# Shaping a minibinder for an OmpR/PhoB-type domain

The binder covers a surface made of helices, short strands and loops on an OmpR/PhoB-type domain-containing protein from Gammaproteobacteria. Every structure and binding outcome here is a computational prediction, not an assay result.

Target sequence: MKYKFLDFEFDSSSLILTKNNNDIAIRHNEAKLLALMISQPERVFSKEDILAEVWQDKVVSEQAVFQNISHLRGLFGNTAIKTFSKRGYQWQLALQTNSEICTGAPTKINVIEKAPSKSAKQLSS

Starting binder: PNPFADDPLYLEILFFARQNRSEVRALGFDALRSMWLRKSAGSYVTSDKDGEEMLRRVFREINQ

At the start, the binder's first helix lies against target Phe66, Arg73, Thr83 and Tyr89, while a binder loop pairs its backbone with target Thr83 and Ser85. Substitutions always refer to the binder. Each variant is compared with the parent sequence, meaning the best design so far.

## Glu12 to Asp, Arg18 to Glu

Q: What happens with Glu12 to Asp and Arg18 to Glu?

A: Predicted binding is weaker. The shorter Asp12 in the first helix keeps the salt bridge to target Arg73 and the hydrogen bond to Thr83, but rests against Phe66 instead of Thr83. Position 18 has no lasting contact either way. Binder Lys39 and Ser43 lose their contacts with target Asn78.

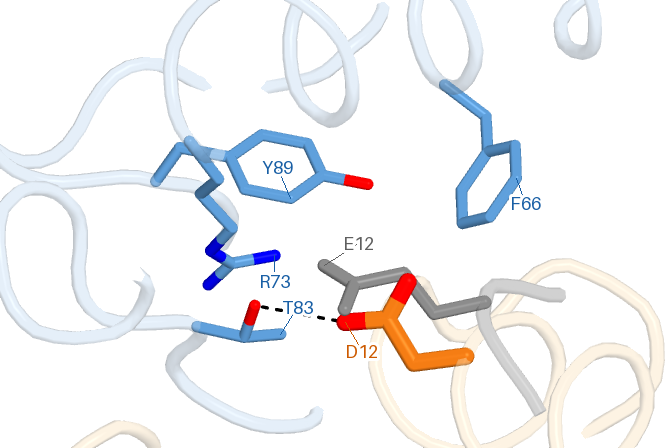
Glu12 to Asp near target Phe66, Arg73, Thr83 and Tyr89, with the old side chain gray, the new one orange and target residues blue. These views use one predicted model apiece and draw its polar contacts as dashes; the description keeps to bonds found in a majority of the models.

## Asp6 to Glu, Pro8 to Leu

Q: How do Asp6 to Glu and Pro8 to Leu fare?

A: They are predicted to diminish binding greatly. No reliable bound arrangement emerges. In the parent, Asp6 makes a backbone hydrogen bond to target Lys47, and Pro8 sits against target Thr83 and Tyr89. Losing proline's rigid ring may unsettle the start of the first helix.

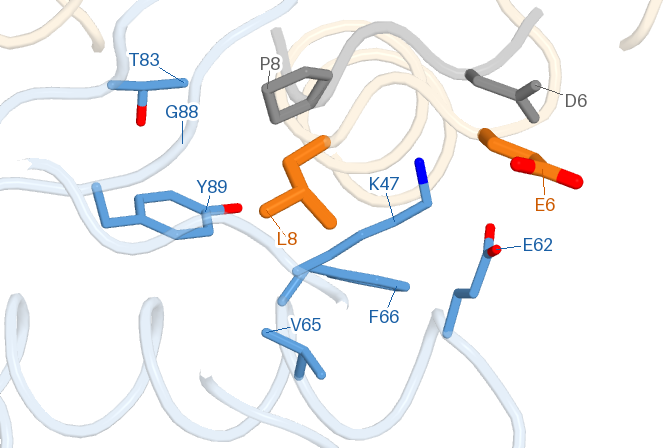
Asp6 to Glu and Pro8 to Leu near target Lys47, Glu62, Thr83 and Tyr89.

## Pro8 to Asp, Phe15 to His

Q: What follows from Pro8 to Asp and Phe15 to His?

A: The variant comes out far behind in the prediction. Asp8 keeps target Tyr89 but loses Thr83, while His15, further along the helix, keeps target Phe66 but loses Gln63. A charge may be poorly suited to proline's snug site, though the effects are not separated.

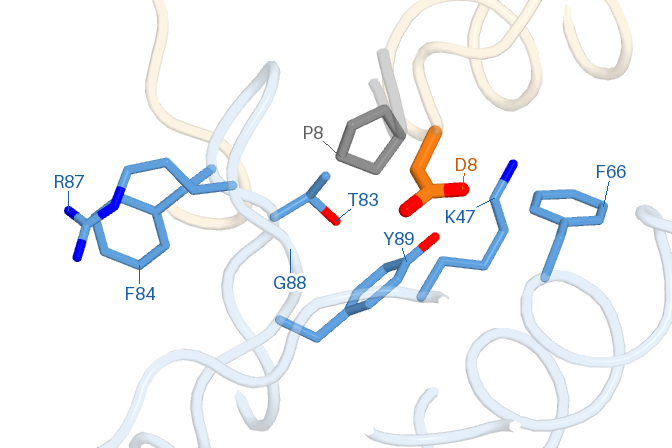
Pro8 to Asp near target Lys47, Thr83 and Tyr89.

## Asp6 to Asn, Leu9 to Ala

Q: What do Asp6 to Asn and Leu9 to Ala do?

A: They are predicted to be deleterious. Asn6 removes a negative charge near target Glu62 but loses the hydrogen bond to Lys47. The small Ala9 still meets target Ser85 but no longer Thr83. Contacts with target Asn78 also go, and new ones from binder Glu12 to target Tyr89 and binder Tyr44 to target Arg73 apparently do not compensate.

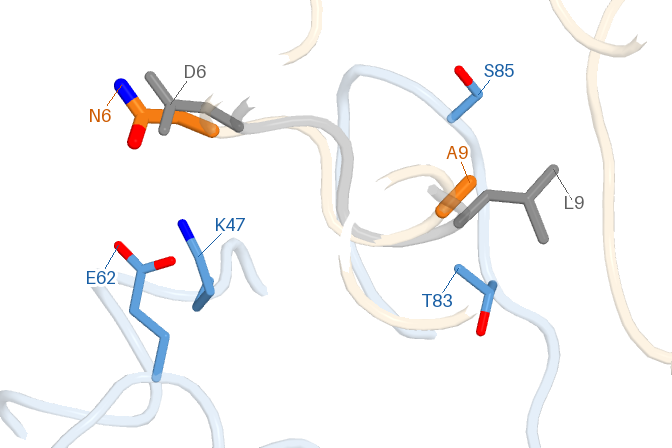
Asp6 to Asn and Leu9 to Ala near target Lys47, Glu62, Thr83 and Ser85.

## Pro8 to Leu, Glu12 to Asp

Q: What if Pro8 to Leu accompanies Glu12 to Asp?

A: Predicted binding is much weaker, and the binder cannot be placed reliably. Both positions border target Thr83 in the parent. Every variant replacing Pro8 has fallen far behind, which suggests that the proline matters, although it never changes alone.

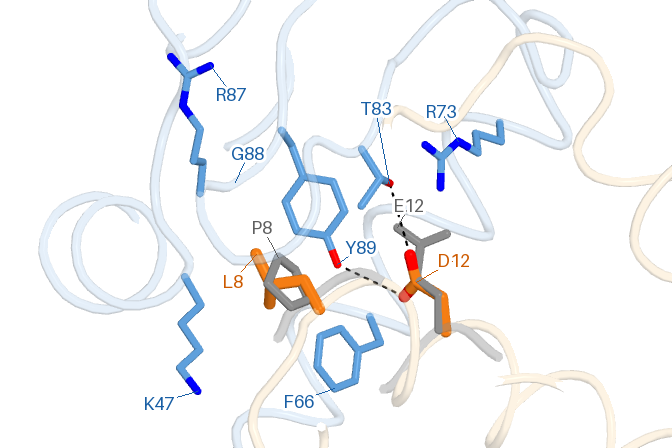
Pro8 to Leu and Glu12 to Asp near target Arg73, Thr83 and Tyr89.

## Glu12 to Tyr, Asp50 to Trp

Q: How does the binder respond to Glu12 to Tyr and Asp50 to Trp?

A: The pair is predicted to be strongly deleterious, leaving the bound arrangement uncertain. Glu12 forms a salt bridge with target Arg73, as does Asp50, in the third helix, with target Lys86. Bulky, uncharged rings can replace neither, a plausible reason for the drop.

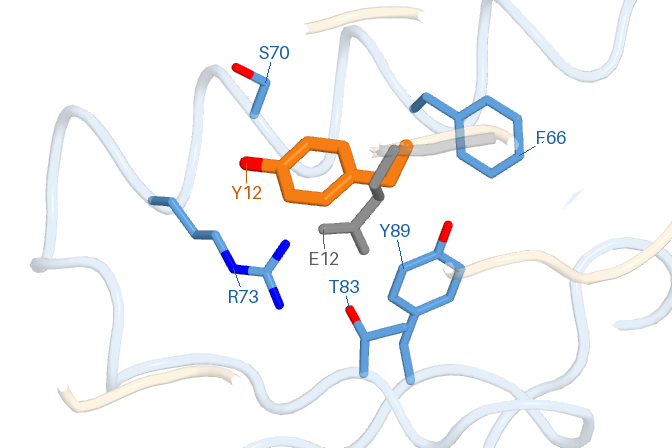
Glu12 to Tyr, overlaid on the parent's pose, near target Phe66, Arg73, Thr83 and Tyr89.

## Leu11 to Gly, Glu12 to Asp

Q: What comes of Leu11 to Gly with Glu12 to Asp?

A: This is predicted to boost binding, and the variant becomes the parent sequence. Gly11 gives up most of leucine's contact with target Phe66. Asp12 holds target Arg73 and Thr83 and now also touches and hydrogen-bonds to Tyr89. Binder Pro8 gains a backbone hydrogen bond to that tyrosine, and binder Phe15 reaches target Gln67 and Ser70. Since earlier Asp12 variants fell behind, removing the leucine may be what lets the helix settle closer.

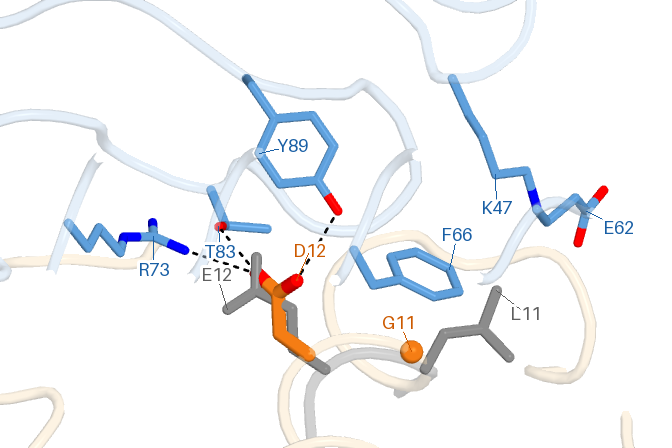
Leu11 to Gly and Glu12 to Asp near target Phe66, Arg73, Thr83 and Tyr89.

## Phe15 to Tyr, Glu61 to Arg

Q: Where do Phe15 to Tyr and Glu61 to Arg leave the design?

A: It comes out far ahead in the prediction, and both substitutions are kept. Tyr15 covers target Phe66, Gln67 and Ser70, just as phenylalanine did. Position 61, in the third helix, makes no lasting contact with either charge. A hydroxyl could suit this partly polar patch, but the contacts do not explain the gain.

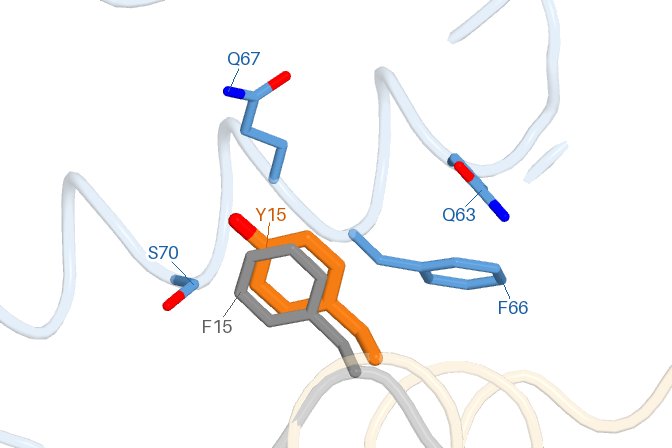
Phe15 to Tyr near target Gln63, Phe66, Gln67 and Ser70.

## Gly11 to Met, Tyr44 to Ser

Q: What is the effect of Gly11 to Met and Tyr44 to Ser?

A: Predicted binding is far weaker. Met11 restores contact with target Phe66, and binder Asp6 gains a salt bridge to target Lys47. In the loop, however, Ser44 only grazes target Thr83, which the tyrosine lay against. Renewed bulk in the helix, the missing ring, or both could be responsible.

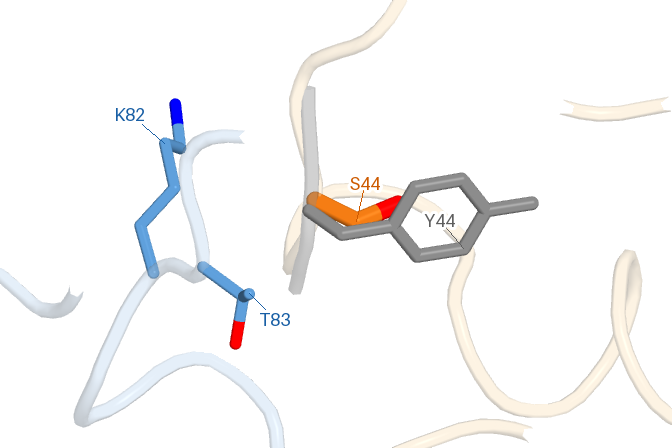
Tyr44 to Ser near target Lys82 and Thr83.

## Asp7 to Ser, Ser43 to Glu

Q: How do Asp7 to Ser and Ser43 to Glu turn out?

A: They are predicted to diminish binding sharply, with no dependable complex modelled. In the parent, Asp7 hydrogen-bonds to target Ser85 and the backbone of Lys86, while the Ser43 backbone bonds to target Arg73 and Thr83. Serine may be a poor stand-in for the carboxylate, and glutamate may crowd the loop.

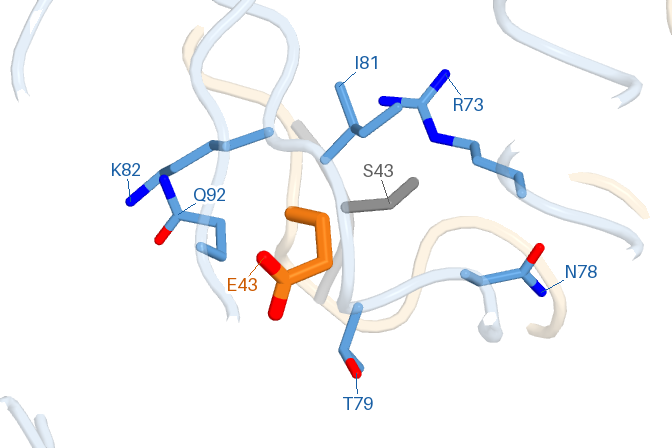
Ser43 to Glu near target Arg73, Asn78, Ile81 and Lys82.

## Asp12 to Phe, Met54 to Thr

Q: What about Asp12 to Phe and Met54 to Thr?

A: The variant falls far behind in the prediction and has no trustworthy placement. Phenylalanine cannot reproduce Asp12's polar bonds to target Arg73, Thr83 and Tyr89. Met54, in the third helix, only brushes target Ser85, so the lost acid seems the likelier cause.

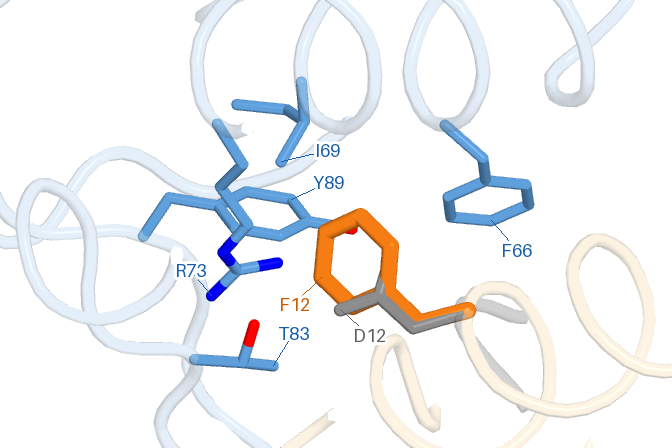
Asp12 to Phe, overlaid on the parent's pose, near target Arg73, Thr83 and Tyr89.

## Leu9 to Lys, Lys39 to Val

Q: What results from Leu9 to Lys and Lys39 to Val?

A: Together they are predicted to be highly deleterious, and the binder's position becomes unclear. Lys9 brings a charge to where leucine meets target Thr83 and Ser85. Valine, which suits helices less well, might disturb the second helix where Lys39's backbone bonds to target Asn78.

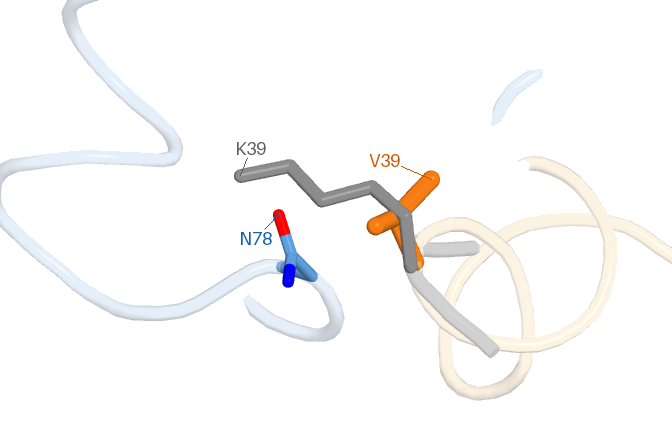
Lys39 to Val, overlaid on the parent's pose, near target Asn78.

## Leu32 to Phe, Ala41 to Lys

Q: How do Leu32 to Phe and Ala41 to Lys compare with the parent?

A: They are predicted to be beneficial and are carried forward. Position 32, in the second helix, has no lasting target contact before or after, and loop position 41 only skims target Thr79 in both forms. The contacts offer no explanation, so the effect may lie within the binder's own fold.

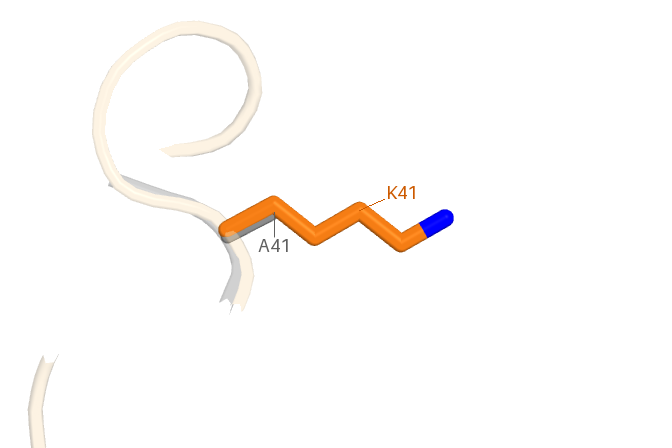
Ala41 to Lys, with no target residue close enough to be drawn.

## Asp7 to Ser, Tyr15 to Leu

Q: What happens when Asp7 to Ser joins Tyr15 to Leu?

A: Predicted binding is much weaker, with no reliable fit to the target. The variant removes both the carboxylate beside target Ser85 and Lys86 and the ring over target Phe66. Ser7 has now fared badly with different partners, which casts suspicion on it.

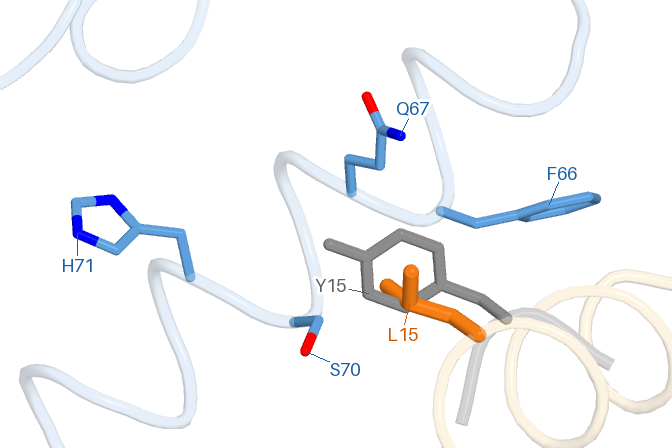
Tyr15 to Leu near target Phe66, Gln67, Ser70 and His71.

## Tyr15 to Leu, Gly42 to Asp

Q: And Tyr15 to Leu with Gly42 to Asp?

A: This is predicted to be neutral, so the parent stays. Leu15 keeps target Phe66 and Gln67 but loses Ser70. Loop position 42 remains marginal to the interface, and binder Asp6 gains a salt bridge to target Lys47. Leucine's tolerance here points further to Ser7 in the preceding variant.

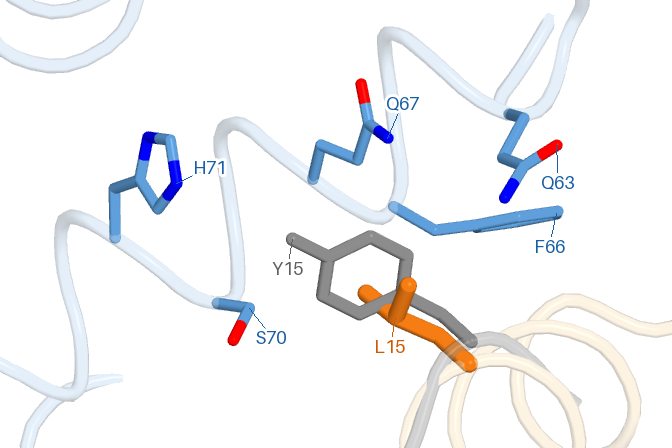
Tyr15 to Leu near target Gln63, Phe66, Gln67 and Ser70.

## Ala5 to Glu, Ser43 to Ala

Q: What do Ala5 to Glu and Ser43 to Ala bring?

A: Predicted binding is about the same, and neither is kept. Glu5, like alanine, hardly reaches target Lys47. Ala43 loses contact with target Asn78 but preserves the hydrogen bonds to Arg73 and Thr83. Those use its backbone, which probably explains why the hydroxyl is dispensable.

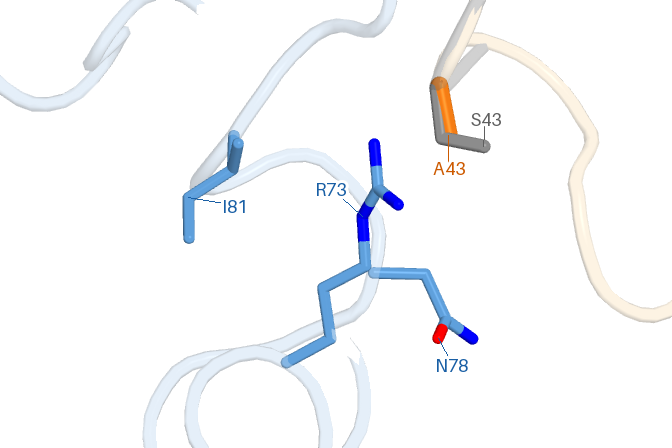
Ser43 to Ala near target Arg73, Asn78 and Ile81.

## Tyr15 to His, Arg18 to Thr

Q: How does the design fare with Tyr15 to His and Arg18 to Thr?

A: It comes out level in the prediction, leaving the parent in place. His15 retains target Phe66 and Gln67 but not Ser70, and Thr18 loses only a faint contact with target Gln63. Histidine's tolerance suggests that Asp8 caused the earlier drop, although the parent sequence differed.

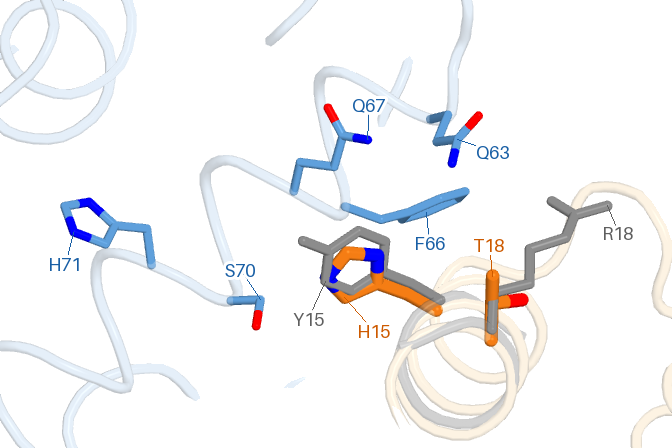
Tyr15 to His and Arg18 to Thr near target Gln63, Phe66, Gln67 and Ser70.

## The final design

The best design overall carries Leu11 to Gly, Glu12 to Asp, Phe15 to Tyr, Leu32 to Phe, Ala41 to Lys and Glu61 to Arg. Its predicted binding is far stronger than the starting binder's, and its interface is modelled with confidence.

Final binder: PNPFADDPLYGDILYFARQNRSEVRALGFDAFRSMWLRKSKGSYVTSDKDGEEMLRRVFRRINQ

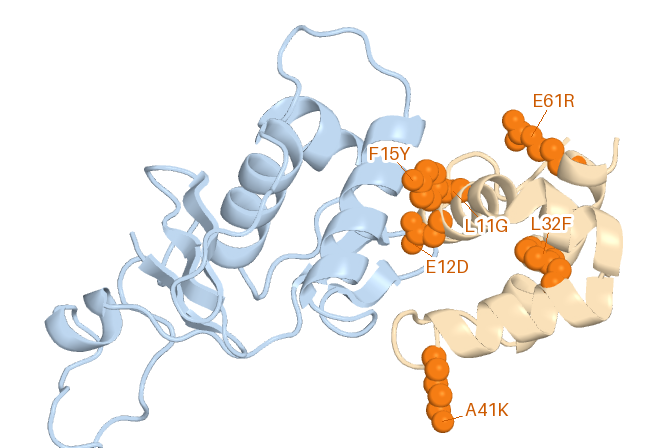
The whole final complex, with the target pale blue, the binder pale orange and side chains that differ from the start as orange spheres.

## What this target wants

The predictions favor a first helix seated closely against target Thr83 and Tyr89. Binder Pro8 and Leu9 supply nonpolar contact, Asp7 hydrogen-bonds to target Ser85 and Lys86, and Asp12 links target Arg73, Thr83 and Tyr89. The short acid comes out ahead only alongside Gly11. Binder position 15 covers target Phe66 and Gln67, with tyrosine retained and leucine or histidine tolerated.

They also favor keeping the backbone pairing of binder residues 43 to 45 with target Thr83 and Ser85, with a small side chain at 43 and tyrosine at 44. Binder Asp50 adds a salt bridge to target Lys86.

Since substitutions come in pairs, the cautions are inferences. The predictions argue against replacing binder Pro8 or Asp7, shrinking or charging Leu9, restoring bulk at 11, or putting an aromatic ring in place of the acid at 12.